A minibinder against a Methylococcaceae SCP2 domain-containing protein

The target was an SCP2 domain-containing protein from Methylococcaceae.

Target sequence: MSIKTGIVRLAIKWTPKALILWVGNIALRGIANLSDFQLDLDNRRVYVRTLLNGEVEPIELTLEDFALIQEGDSYKAILNKAESNKPWLNNIMARVTGKAIPVPDVPQLKPHMAMVADLLKART

Starting binder sequence: QEEEEEEEDEEELKEEVKEFKEIFKDKLTIIATILIVFFGVLMKIFGKEFGIDEEAIKKFVEELFEALEKEMEKIIEAMEKALEELLEEEKQ

All structures and outcomes here were computed rather than measured, so every effect on binding should be read as a prediction.

The first variant, F39S in the binder's first helix, was predicted to bind worse than the starting design. The phenylalanine had rested against target G24 and L28, whereas serine found no lasting partner. Binder F38 also shifted from target F37 to F66, and binder F60 lost target A27. A small polar side chain probably could not cover this nonpolar stretch of target helix as the ring had.

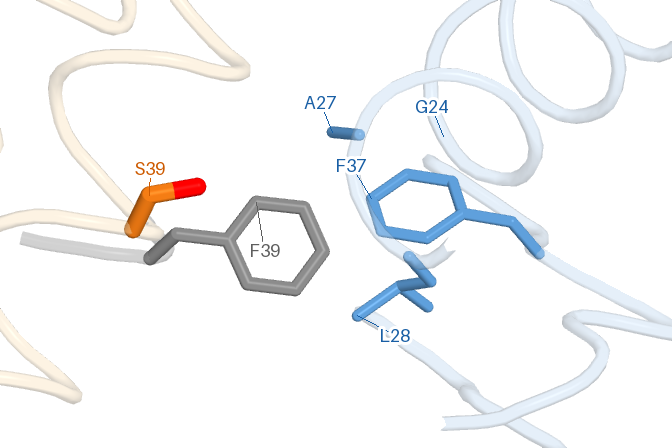
F39S beside target G24, A27, L28 and F37, with the old side chain in gray, the new one in orange and target residues in blue. In every panel, a dashed line is a polar contact in that particular model; only those that persist from model to model count as bonds in the text.

With I36T, also in the first helix, predicted affinity was higher than for the starting design. Threonine touched target L109 just as isoleucine had, while binder F39 lost target G24 and binder V61 lost target L109. Threonine keeps the branched shape of isoleucine in a smaller, more polar form, but the contacts did not explain the gain. This variant became the best design so far.

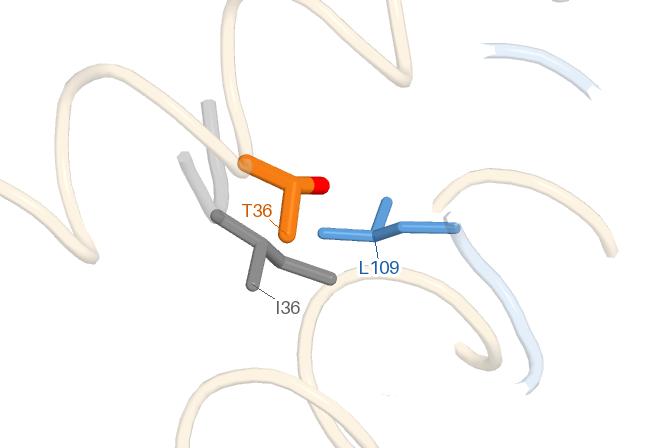
I36T next to target L109.

L86K, near the end of the binder's second helix, left predicted affinity about the same as that of the I36T design. Leucine had only grazed target I3, and lysine made no persistent contact, so the position seemed exposed enough to accept a charge. The salt bridge from binder E16 to target K4 disappeared without evident cost. The substitution was not kept.

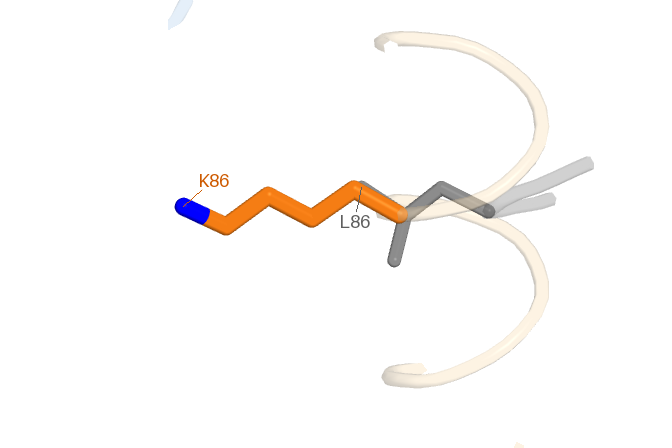
L86K, with the old binder laid onto the new pose and no target residue close enough to be drawn.

In the first helix, K44L underperformed the best design so far in silico. Lysine had lain along P102 and P104 in a target loop, but leucine reached only P102. The long, flexible stem of lysine can make nonpolar contacts while leaving its charged tip in water, and the shorter, branched leucine may have followed the loop less well.

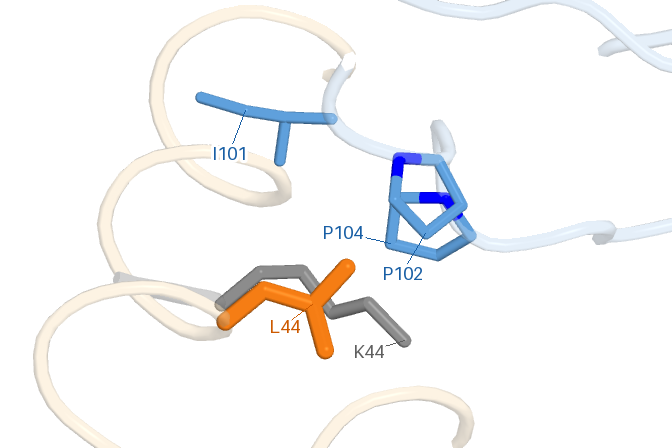
K44L with target I101, P102 and P104.

The modelled interface deteriorated with I34E, another first-helix substitution. Isoleucine had spanned target L39, on a strand, and V116, on a helix. Glutamate retained only V116. Placing a carboxylate among such hydrophobic side chains probably carried a cost for stripping away its water, with no salt bridge formed in return.

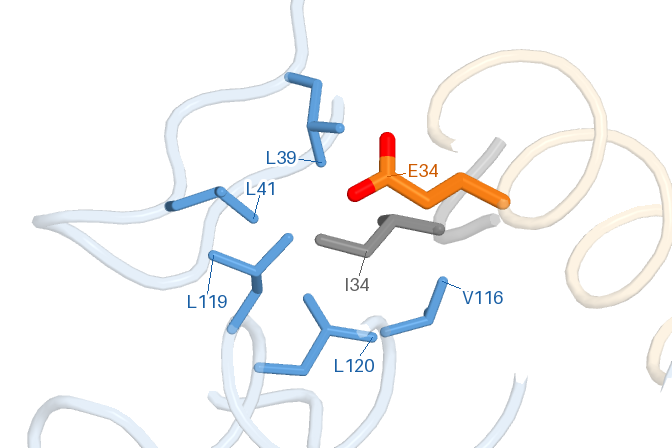
I34E among target L39, L41, V116, L119 and L120.

K44W was expected to reduce affinity relative to the I36T design. Tryptophan kept target P102 and added I101, but gave up the contact that lysine had made with P104. Gains elsewhere, including a hydrogen bond from binder E62 to target Q108, did not compensate. Together with K44L, this suggested that the flexibility or charge of lysine suited the site better than extra hydrophobic surface did.

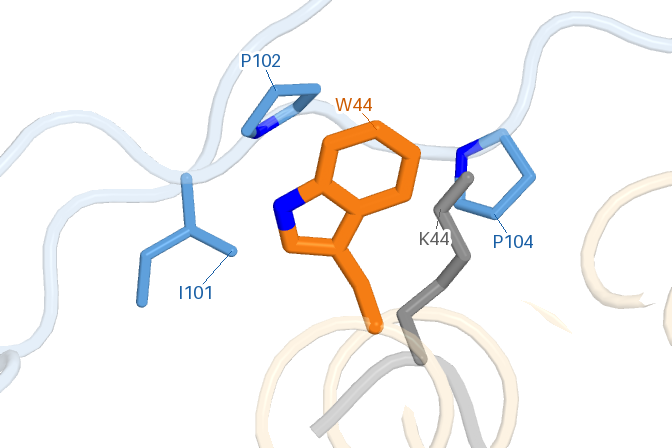
K44W alongside target I101, P102 and P104.

For I34R, predicted affinity was lower than for the best design so far. Arginine stayed against target V116 but met L41 in place of L39. Since both a negative and a positive side chain had now fared worse than isoleucine, the likely difficulty was burying a charge of either sign in this nonpolar site.

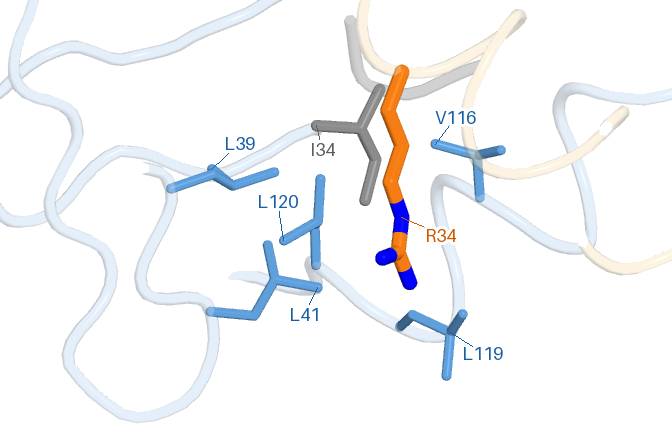
I34R among target L39, L41, V116, L119 and L120.

E49Y, in the first helix, performed about as well in silico as the I36T design. Glutamate had leaned on target R95 and formed a salt bridge with it. Tyrosine gave up the charge pairing but lay against both R95 and I92. Added nonpolar contact may have offset the lost ionic one, and the binder kept E49.

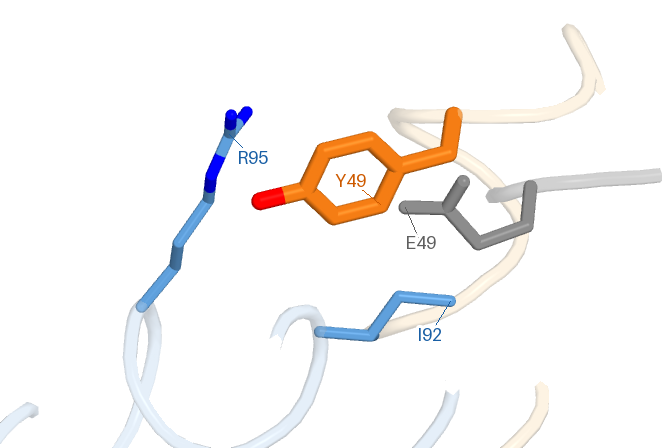
E49Y beside target I92 and R95.

Predicted affinity hardly moved with F24L, earlier in the first helix. Phenylalanine had touched target A11, while the smaller leucine had no consistent contact with the target. The contact with A11 therefore seemed to contribute little in this design. The substitution was not carried forward.

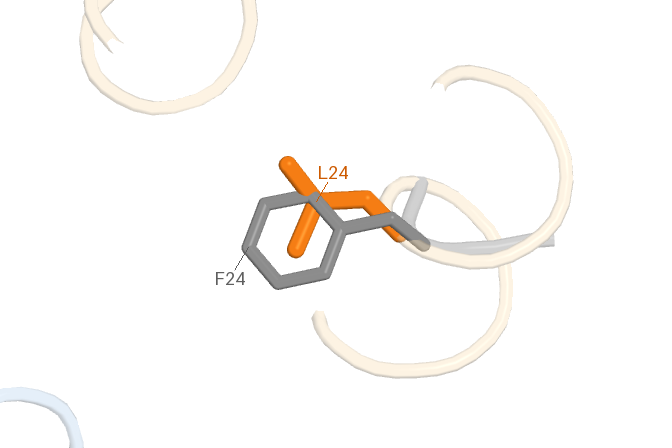
F24L, with the old binder overlaid on the new pose and no target residue near enough to be drawn.

L86I, in the second helix, was predicted to bind about as well as the best design so far and was not retained. Where leucine had brushed target I3, isoleucine settled against G6, and neighboring binder L87 took up I3. As with L86K, the result suggested that this position was tolerant of change.

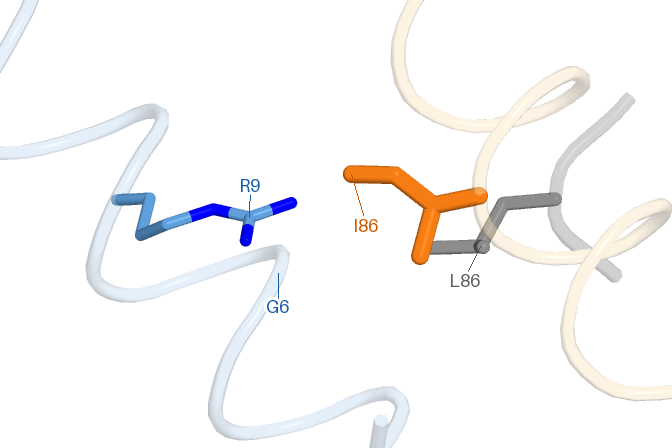
L86I near target G6 and R9, with the old binder laid onto the new pose.

The second-helix substitution E66Q made no appreciable difference to predicted affinity. Glutamate had formed a hydrogen bond with target Q108, which glutamine only skimmed. Hydrogen bonds at a protein surface compete with water and often add little, which may have been the case here. The binder kept E66.

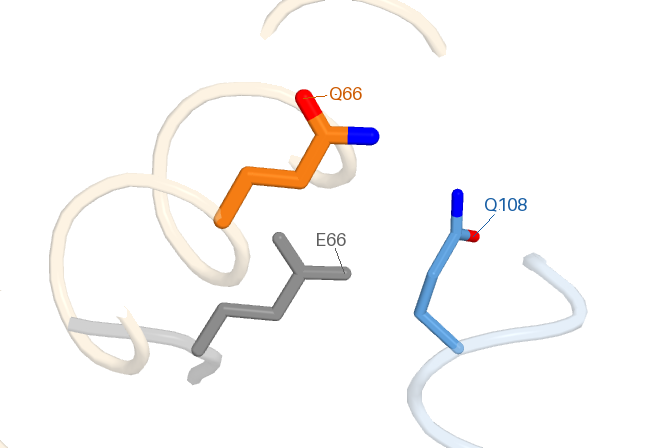
E66Q next to target Q108.

I45L, in the first helix, was predicted to bind worse than the best design so far. Leucine met the same target residues as isoleucine, namely M93, V96 and I101. The salt bridge between binder E16 and target K4 was lost, but that had also happened without penalty in L86K and E49Y. The contacts thus offered no clear explanation, although the different branching of leucine may have fitted less snugly.

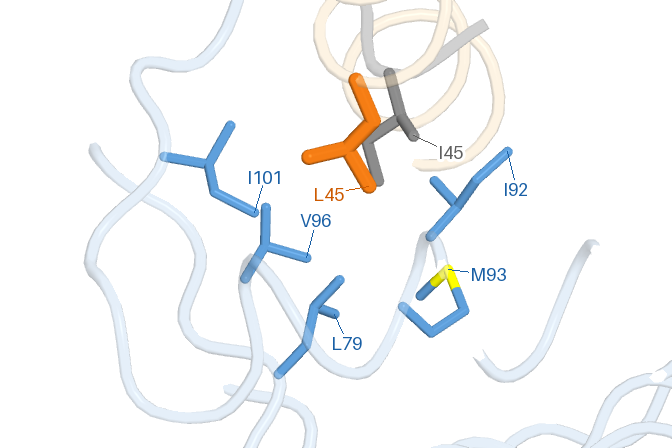
I45L among target L79, I92, M93, V96 and I101.

K27Y, also in the first helix, came out level with the I36T design in silico. Lysine had made no sustained contact, and tyrosine reached target I12 and P16 only glancingly. The ring probably buried too little surface to matter. It was not adopted, and the best design so far still carried only I36T.

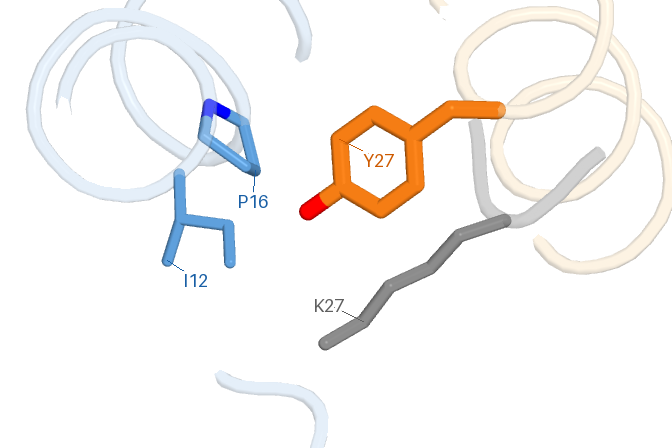
K27Y near target I12 and P16.

The modelled interface improved with E71A, in the second helix. Glutamate had lain against target W22, whereas alanine sat against V23 and I26. Binder F24 and I31 both gained target L19, and binder F38 gained target V48, although binder E62 and F65 lost target Q108 and H112, respectively. A small, uncharged side chain plausibly let the binder settle closer to the hydrophobic target helix bearing V23 and I26. I36T+E71A became the best design so far.

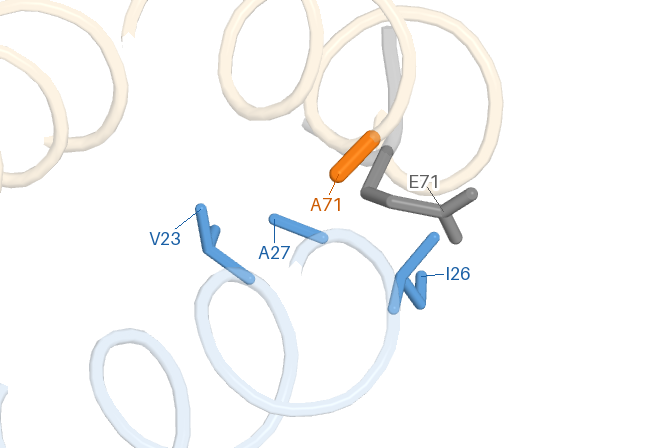
E71A with target V23, I26 and A27, the old binder laid onto the new pose.

L68M, one helical turn away, outperformed I36T+E71A in silico. Leucine had touched target V23 and A27, and methionine kept only A27. Binder I31 and L35 now met target V23, however, and binder F39 met target L28. The unbranched, flexible methionine may have made room for the first helix to close in. Binder K44 lost target P104, so that contact was evidently not essential. The substitution was carried forward.

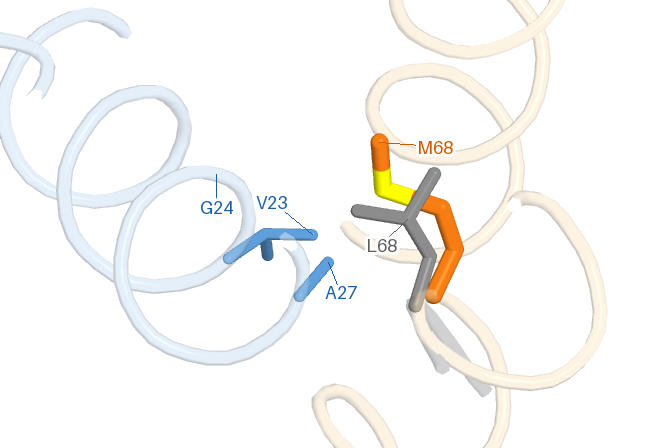
L68M beside target V23, G24 and A27.

With A67L, in the second helix, predicted affinity was far lower than for I36T+L68M+E71A. Alanine had fitted against target A27, while leucine met V23 instead. In the first helix, binder F20 lost target W14, and binder F24 and L28 both lost target L19, despite some gains elsewhere. The larger side chain probably acted as a wedge where the helices approached closely, disturbing distant contacts.

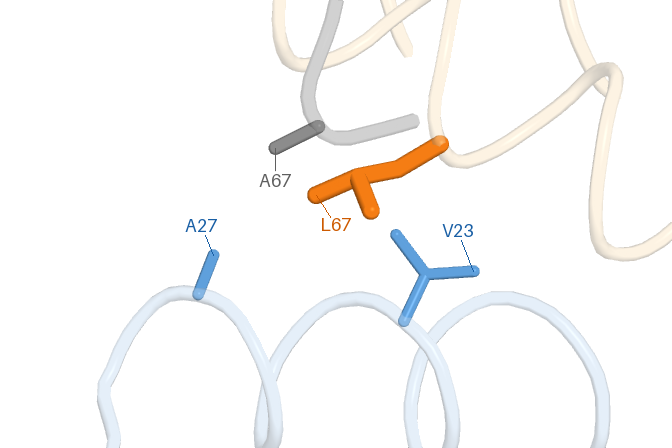
A67L next to target V23 and A27.

F65M, also in the second helix, was expected to leave affinity essentially unchanged. Phenylalanine had covered target Q108 and L109. Methionine held only Q108, but binder V37 picked up target L109, which may have made up the difference. The binder kept F65.

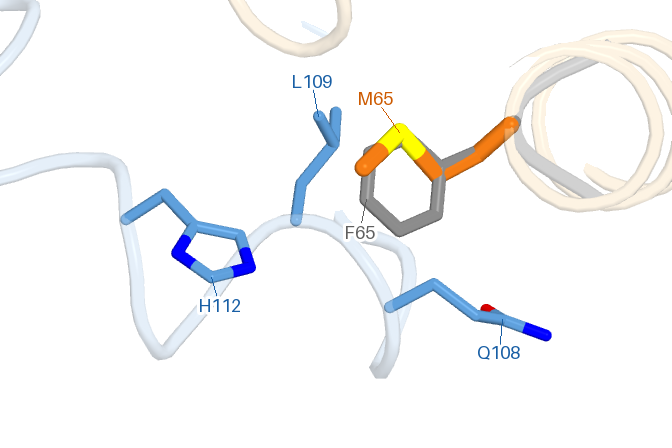
F65M with target Q108, L109 and H112.

F24E, in the first helix, was predicted to bind far worse than the best design so far. In this background the phenylalanine had rested on target W14 and L19, and glutamate held neither. Binder L13, E16 and F20 also lost contacts with target I3, K4 and I7, respectively, and a new salt bridge from binder D26 to target K4 did not make up for them. Leucine had been tolerated here in an earlier design, so the penalty may have come from putting a charge beside a hydrophobic patch, from losing the ring's newer contacts, or from both.

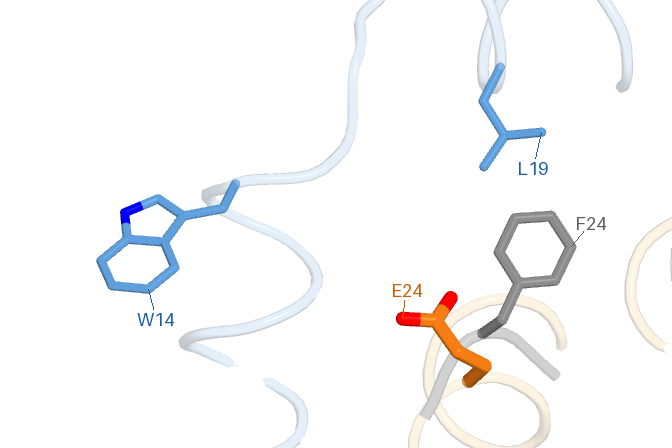
F24E near target W14 and L19.

The best design overall was I36T+L68M+E71A. It was predicted to bind far better than the starting design, and its interface was modelled with confidence.

Final binder sequence: QEEEEEEEDEEELKEEVKEFKEIFKDKLTIIATILTVFFGVLMKIFGKEFGIDEEAIKKFVEELFEAMEKAMEKIIEAMEKALEELLEEEKQ

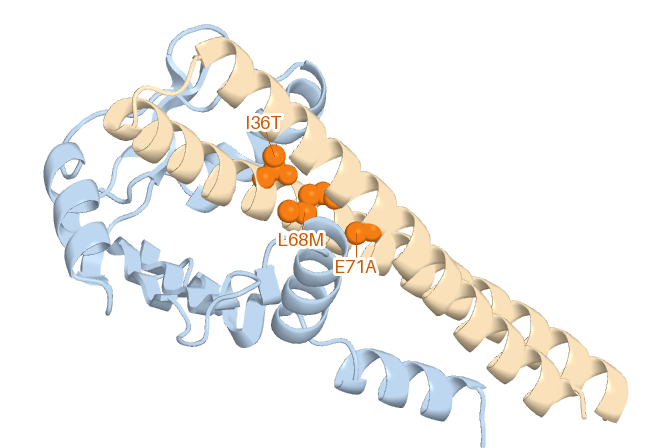
The whole final complex, with the target in pale blue, the binder in pale orange and the side chains changed by I36T+L68M+E71A as orange spheres.

For this target, the predictions favored a largely hydrophobic face on the binder's first helix. Binder I34 lay against target L39 and V116, binder F39 against target L28, binder I45 against target M93, V96 and I101, and binder F24 against target W14 and L19. Binder L35, V37, F38, V41, L42 and F46 extended that face but were not varied. More hydrophobicity was not always favored, since threonine was preferred to isoleucine at binder position 36, and lysine to leucine or tryptophan at 44. Where the second helix met target V23, I26 and A27, the predictions favored small or flexible nonpolar side chains: alanine at binder positions 67 and 71, and methionine at 68.

The binder changes to avoid, by the same predictions, were a charge at position 34, glutamate at 24, serine at 39, added bulk at 67 and even the conservative leucine at 45. The substitutions tried at binder positions 27, 49, 65, 66 and 86 made little difference to predicted affinity.